A β-sheet face poses a mixed chemical problem for a binder. Greasy and aromatic side chains lie next to hydroxyls and charges, so a partner has to cover the nonpolar patches without stranding polar groups away from water. Here the sheet belongs to a SnoaL-like domain-containing protein from Planobispora, and the partner is a 77-residue minibinder that lays two helices against it. All structures and binding changes below are computed, and none is measured at the bench.

Target sequence: MQEHPNVAMLRDGFTAFAKGDLDHIRDVLFADGIVWHFPGRNPLSGDYQGKDQVIRLFHRLFEETDGTFSAEPYEIMASDDYATALVRLRGERNGRSLDATGVNVFRQVGGKTVEVWVYSGDQYTVDEFWA

Starting binder: SEEEKREEYAKIAKELVKILKSYIESGDKTPKEIRRVAYRLLDVLYDLGEYIGDEEFYNELKPAVKELLEEIEKKSQ

Folding the sequences together gives this model.
């Protein structure tokens, strides 16, 4: 009957992200010491340490795209300690359009996200979009 | 360090194998769902294998990935 708790938590987080409710993500879903690994060779690339840095990254994703950025999961899967989302990424920026897919891997401890790795199916296209 | 990054990626790869295995073994996925999800995750696993290095991927991950590939093809028919 019930989906895995980590699937439910990721679904909650992606729903909140789609609404721009970043406070919910920050206060309910993220561990204080969360690390978010944003890959590639673009101005956003790097490791973000702590809730405030990750939420600032999320604000920047919306700001840089004039609110058009979206990350919509089409599959969410979980084991006991990890969850994985297959995500469609879209946005408009500086006359460019993004429509790509990626994989986000979440490490879950005690009902909180402690670490996230982002993988892109086409990192070159993603890097050009954010350049 | 590079060694710390390799160890981290190896751990992620092992967990992705567990997740993919659980997804396939749940018994409630259509062949179409299995093909779409499983091959995407396998692409990530092969990419991680190239970063981790052939020795570790070969010794610990490759046999498990090969078994998963066989199961995926069987269930995705």
């Amino acid at each position: 009957m019930q989906e895995h708790p980590n699937v439910a938590m990721l679904r909650d987080g992606f729903t909140a992200f789609a609404k721009g409710d970043l406070d919910h993500i920050r206060d309910v879903l993220f561990a204080d010491g969360i690390v978010w690994h944003f890959p590639g060779r673009n101005p956003l690339s790097g490791d973000y340490q702590g809730k405030d840095q990750v939420i600032r990254l999320f604000h920047r994703l919306f700001e840089e795209t004039d609110g058009t950025f979206s990350a919509e999961p089409y599959e969410i899967m979980a084991s006991d300690d990890y969850a994985t989302a297959l995500v469609r990424l879209r946005g408009e920026r500086n006359g460019r359009s993004l429509d790509a897919t990626g994989v986000n891997v979440f490490r879950q401890v005690g009902g909180k996200t402690v670490e996230v790795w982002v993988y892109s199916g086409d990192q070159y296209t993603v890097d050009e979009f954010w350049a | 360090s590079e060694e710390e990054k390799r160890e981290e990626y190896a751990k992620i790869a092992k967990e992705l194998v567990k997740i993919l295995k659980s997804y396939i073994e749940s018994g409630d996925k259509t062949p179409k769902e299995i093909r779409r999800v499983a091959y995407r995750l396998l692409d990530v696993l092969y990419d991680l294998g190239e970063y981790i290095g052939d020795e570790e991927f070969y010794n610990e991950l490759k046999p498990a990935v090969k078994e998963l590939l066989e199961e995926i093809e069987k269930k995705s028919q």

Each variant makes one swap in the parent, meaning the best binder so far, and is compared with it.

## Variant 1: L41G

If we introduce L41G in helix 2, what we see is looser predicted binding. In the parent, binder L41 rests against target M77, and the variant cannot be placed on the target with confidence. Glycine removes the hydrophobic side chain and also makes a helix more flexible, and either change could be the cost. The parent stays.

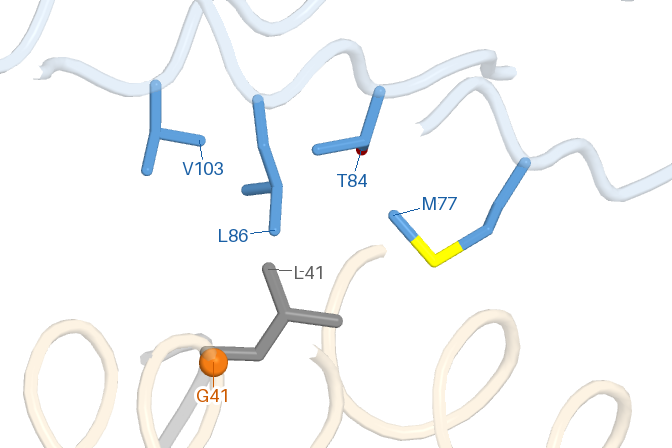
L41G laid onto the parent's pose near target M77, T84, L86 and V103, with the old side chain gray, the new residue orange and the target's residues blue. In every panel, a dashed line is a polar contact in that particular model; the discussion ignores those that don't recur across predictions.

## Variant 2: E8N

It is through E8N, in helix 1, that the binder is modified, and its predicted affinity falls. Binder E8 lies against target W117 and hydrogen-bonds to it, although it also sits near the like charge of target E115. Asparagine removes that repulsion, yet the model finds no reliable pose. The shorter amide may be unable to keep the contact with W117. We keep E8.

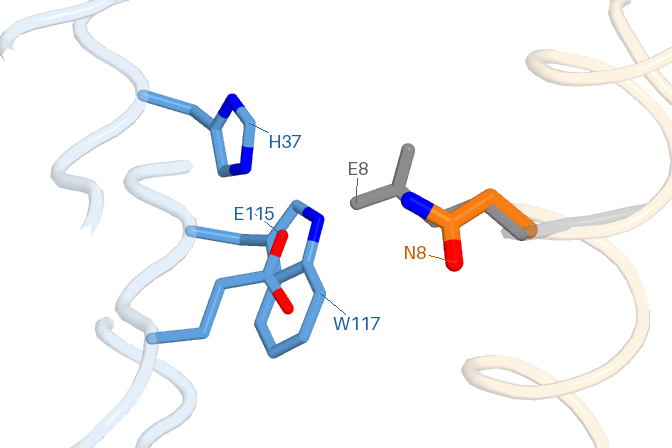
E8N with target H37, E115 and W117.

## Variant 3: E15R

Under E15R, in helix 1, the modelled interface becomes weaker. Binder E15 leans on the ring of target Y82. Arginine reverses the charge and lengthens the side chain, and the binding arrangement becomes uncertain. It may fit this spot poorly, but there are no trustworthy new contacts to show why. The swap is dropped.

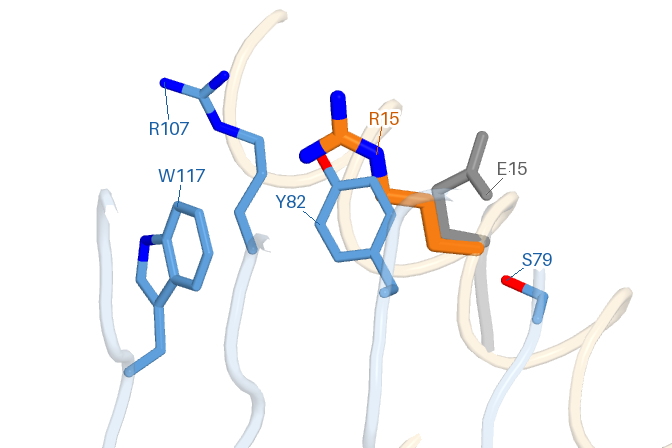
E15R laid onto the parent's pose, with target S79, Y82, R107 and W117.

## Variant 4: I12L

If we introduce I12L in helix 1, predicted binding stays about level. Binder I12 touches target W117, while leucine, which branches one carbon farther out, also reaches V105 and Y119. Meanwhile binder L16 loses contact with target T84. The gain and the loss may cancel, and either isomer seems to suit this hydrophobic patch. The parent keeps I12.

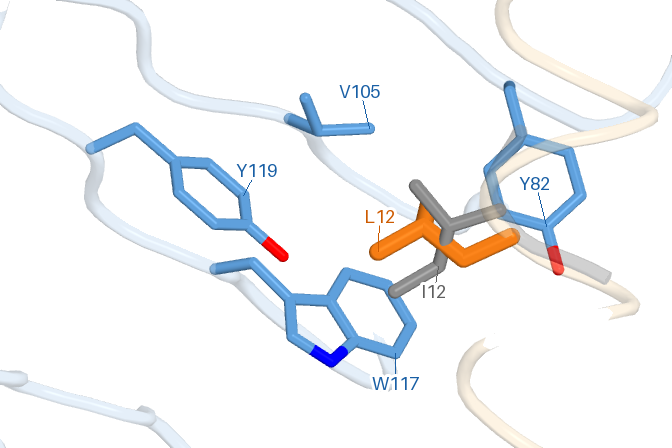
I12L with target Y82, V105, W117 and Y119.

## Variant 5: K11W

With the binder modified through K11W, in helix 1, its computed affinity falls. Binder K11 only grazes target Y82. An indole could in principle stack against that ring, but the variant has no dependable pose. A large, rigid side chain may be hard to accommodate at this edge, where flexible lysine can turn toward water. K11 stays.

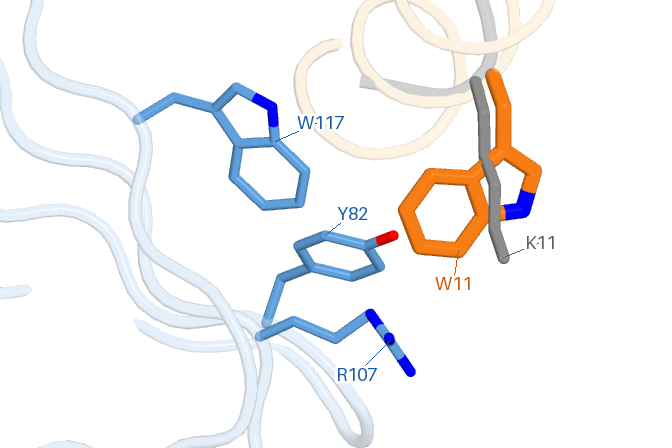
K11W laid onto the parent's pose, with target Y82, R107 and W117.

## Variant 6: I19L

Under I19L, in helix 1, the interface is predicted to become stronger. Binder I19 sits against target M77, A78, S79 and Y82, and leucine keeps these contacts except for Y82. Wider contact therefore does not explain the gain. Leucine may fit the strand more comfortably, and it generally favors a helix more than β-branched isoleucine does. This variant becomes the parent.

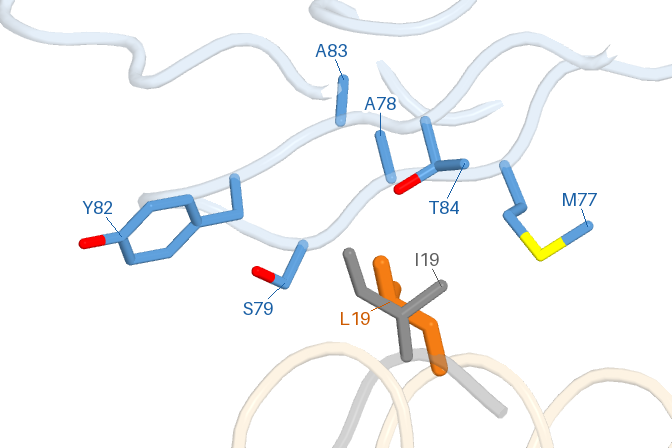
I19L with target M77, A78, S79, Y82, A83 and T84.

## Variant 7: R40K

If we introduce R40K in helix 2, we see looser binding in the model. Binder R40 lies across target L86 and V103 and hydrogen-bonds to T101. Lysine preserves all of this and rests more fully against T101, so the local contacts do not explain the drop. On the other helix, binder E8 loses its hydrogen bond to target W117, which may reflect a small shift of the whole binder. We keep R40.

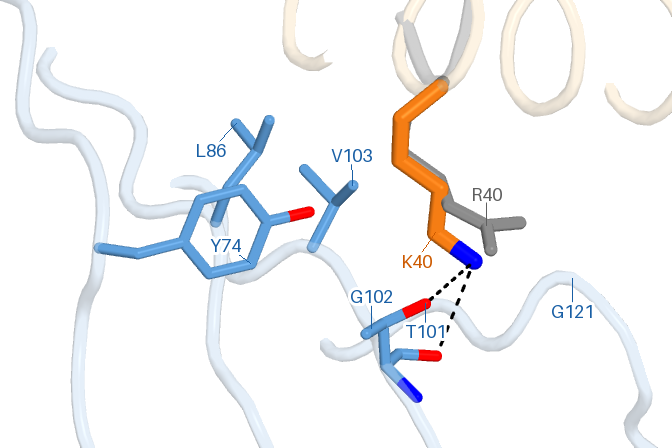
R40K with target Y74, L86, T101, V103 and G121.

## Variant 8: E15M

It is through E15M that helix 1 is modified, and predicted affinity falls sharply. Methionine replaces the glutamate beside target Y82 with an uncharged, flexible chain, and no convincing complex emerges. The neighborhood includes the hydroxyls of target S79 and T84, for which a thioether is a poor partner. Simply making this position greasier does not appear to help, and the parent stands.

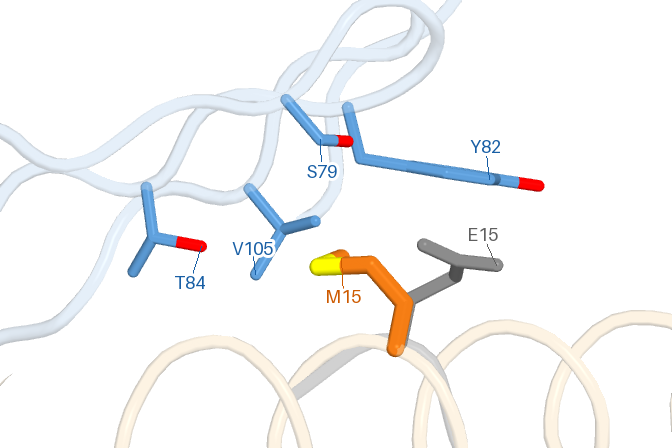
E15M with target S79, Y82, T84 and V105.

## Variant 9: R40A

Under R40A, in helix 2, the modelled interface becomes neither stronger nor weaker. Alanine still touches target L86 but gives up arginine's contact with V103 and its hydrogen bond to T101. Elsewhere, binder E15 gains a hydrogen bond to target S79, and binder L41 loses touch with L86.

Since alanine is tolerated and lysine is not, neither the positive charge nor the bond to T101 seems to decide the outcome here. With no clear gain, R40 remains.

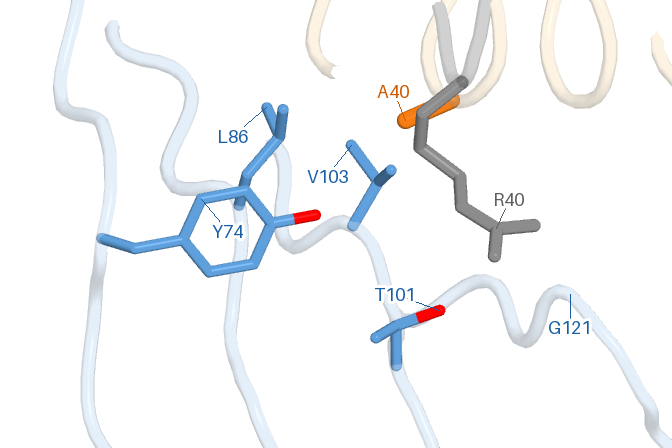
R40A with target Y74, L86, T101, V103 and G121.

## Variant 10: Y23E

If we introduce Y23E in helix 1, the predicted result is looser binding. Binder Y23 covers target E75 and M77, whereas the variant's placement is uncertain. Glutamate removes the broad ring and brings a negative charge toward E75, and both changes plausibly hurt. The parent keeps its tyrosine.

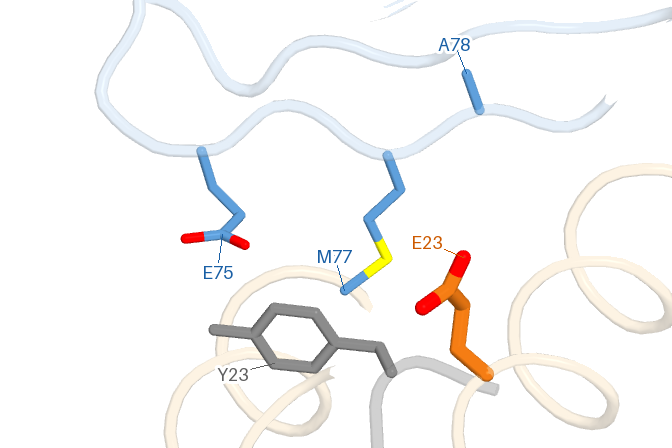
Y23E with target E75, M77 and A78.

## Variant 11: E8R

With E8R modifying helix 1, the binder's expected affinity falls. Arginine turns the repulsion with target E115 into a salt bridge, but loses glutamate's hydrogen bond and close contact with W117. Binder Y9 now touches W117 instead. Together with E8N, this suggests that what glutamate offers near W117 outweighs its unfavorable neighbor. E8 stays.

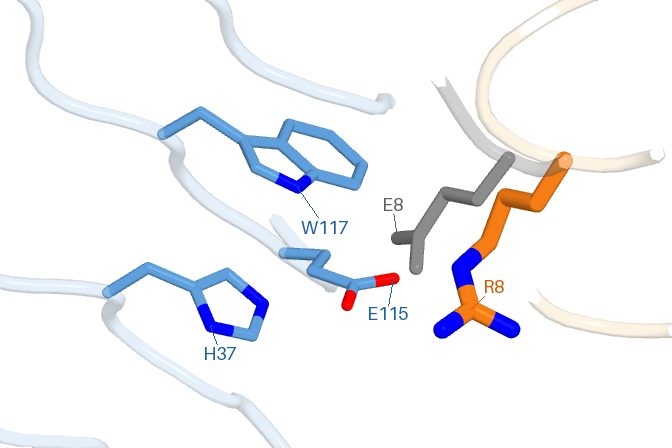
E8R with target H37, E115 and W117.

## Variant 12: Y51F

Under Y51F, in helix 2, the computed interface is about as strong as before. Neither ring makes lasting contact with the target, so the hydroxyl probably matters little. Other contacts shuffle: binder D47 meets target Y119 and hydrogen-bonds to it, binder L48 leaves Y119, and binder R36 loses its salt bridge to target E75. The swap is not carried forward.

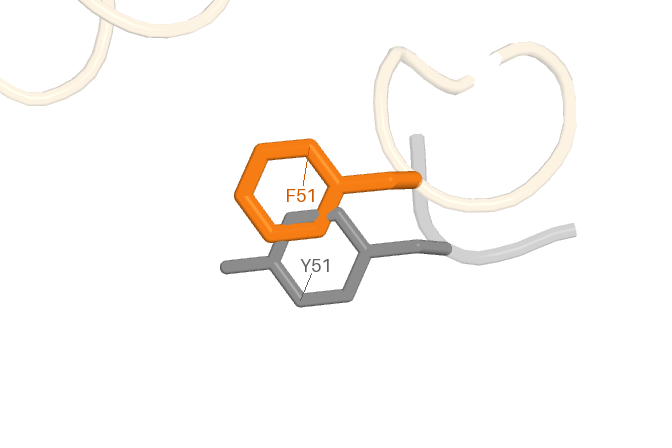
Y51F, with no target residue near enough to be drawn.

## Variant 13: E15H

If we introduce E15H in helix 1, what we see is much tighter predicted binding. Where glutamate rests only on target Y82, histidine nestles among A78, S79, Y82 and A83 and hydrogen-bonds to S79 and T84. Its compact ring offers a flat surface along with nitrogens that can donate or accept hydrogen bonds. That combination may be what arginine and methionine lack.

The rest of the interface adjusts. Binder E8 trades its hydrogen bond to target W117 for one to Y82 and a salt bridge with R107, and binder I12 also reaches Y82. Binder Y23 loses target M77, and binder R36 loses its salt bridge to target E75. This variant, carrying I19L and E15H, becomes the parent.

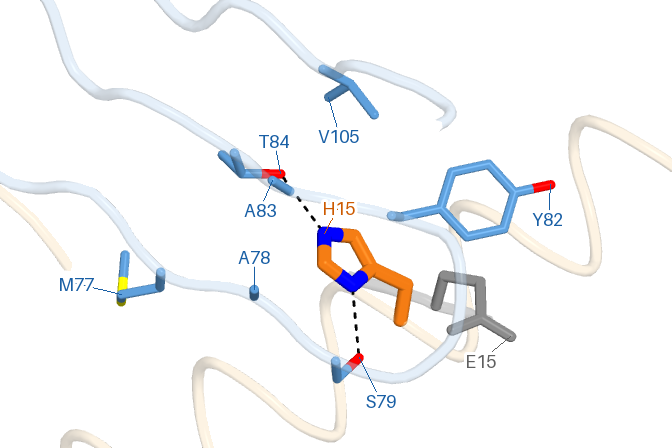
E15H with target M77, A78, S79, Y82, A83, T84 and V105.

## Variant 14: K18R

It is through K18R, in helix 1, that the binder is modified, and its predicted affinity holds steady. Binder K18 touches target S79 and forms a salt bridge with D80 in the adjoining loop. Arginine keeps the bridge but leaves S79, while binder R40 loses contact with target G121. Either positive side chain seems able to serve D80. We keep K18.

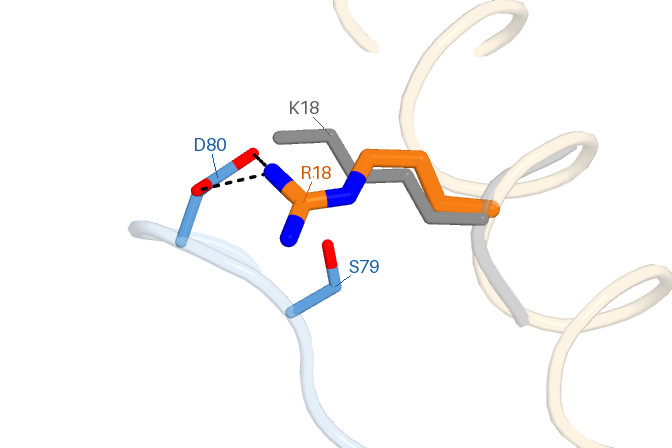
K18R with target S79 and D80.

## Variant 15: L48V

Under L48V, in helix 2, the modelled interface is essentially unchanged in strength. Binder L48 only brushes target Y119, and the smaller valine settles against it. Binder L41 regains target M77, but binder Y23 loses target E75 and binder R40 loses target G121. These look like even trades around a tolerant edge position. The parent is retained.

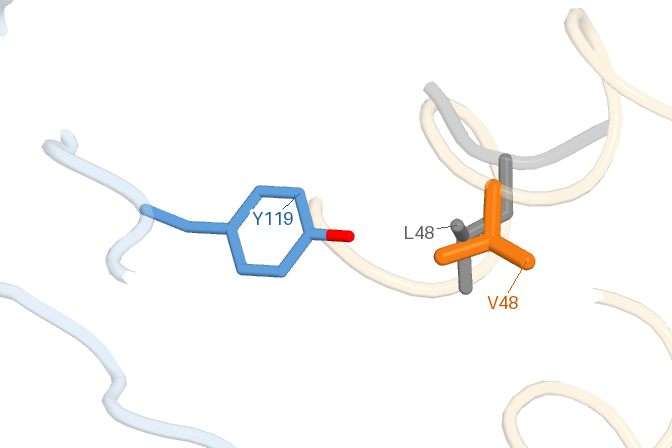
L48V with target Y119.

## Variant 16: L41A

If we introduce L41A in helix 2, predicted binding becomes much looser. In this parent, binder L41 contacts target L86, and trimming it to a methyl leaves no credible pose. Alanine favors helices, so flexibility alone is unlikely to explain the losses at this position. The glycine and alanine swaps both point to a need for hydrophobic bulk, whether to meet the target or to brace the binder's helices. L41 stays.

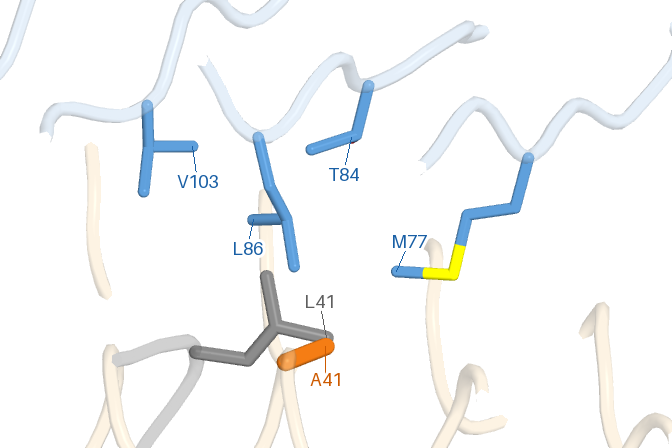
L41A with target M77, T84, L86 and V103.

## Variant 17: Y23M

With the binder modified through Y23M, in helix 1, its computed affinity falls. Binder Y23 lies against target E75, whereas methionine finds no stable contact. Binder K29 gains a salt bridge to E75, and binder V37 picks up target M77. However, binder L19 leaves target T84, binder V37 leaves target Y74, and binder R36 loses its backbone hydrogen bond with Y74. Since both acidic and nonpolar replacements do worse, tyrosine's ring may help seat this end of the binder. The parent stands.

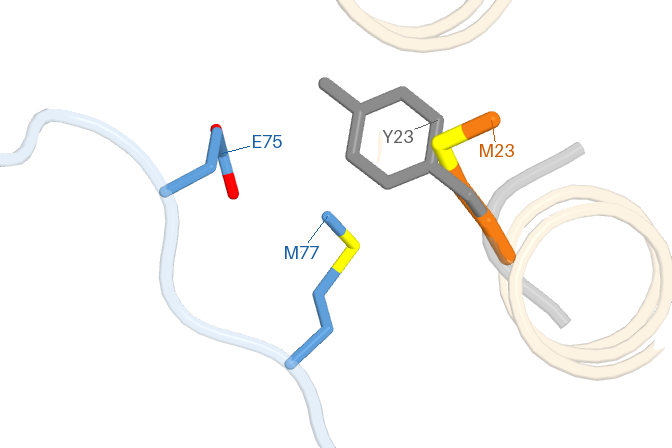
Y23M with target E75 and M77.

## What this target wants

The best design carries I19L and E15H. It is predicted to bind far better than the starting binder, and its interface is modelled with confidence.

Final binder: SEEEKREEYAKIAKHLVKLLKSYIESGDKTPKEIRRVAYRLLDVLYDLGEYIGDEEFYNELKPAVKELLEEIEKKSQ

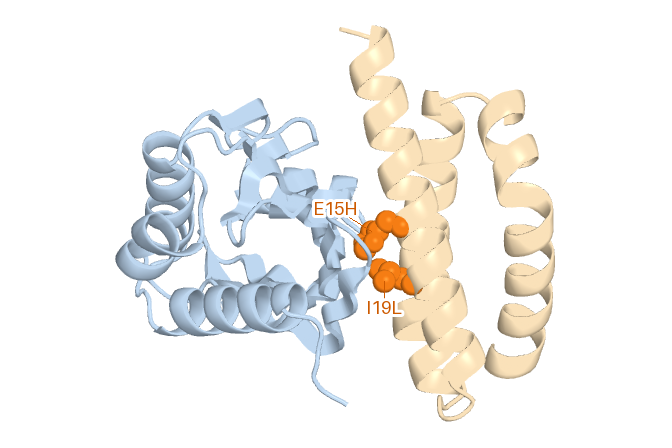
The final complex, with the target pale blue, the binder pale orange and the side chains that differ from the start as orange spheres.

On helix 1, the predictions favor histidine at binder position 15, where it can fit beside target Y82 and hydrogen-bond to S79 and T84. They prefer leucine to isoleucine at 19, over target M77, A78 and T84. They also favor keeping glutamate at 8, among target Y82, R107 and W117, and tyrosine at 23, against target E75. Position 12 takes either isoleucine or leucine near target W117, and position 18 takes either lysine or arginine opposite target D80.

On helix 2, the predictions favor the bulk of leucine at binder position 41, near target L86. Binder V37 and V44 extend the nonpolar contact across the sheet, though neither is tested by a swap. There is more freedom at 40, which tolerates alanine, at 48, which tolerates valine, and at 51, which tolerates phenylalanine.

The predictions argue against shrinking binder L41, replacing the ring at 23 with glutamate or methionine, or placing tryptophan at 11, arginine or methionine at 15, or lysine at 40. They also discourage swapping binder E8 for asparagine or arginine just to relieve its charge clash with target E115. Overall, they favor a well-filled hydrophobic center, bordered by polar side chains shaped to fit their neighbors.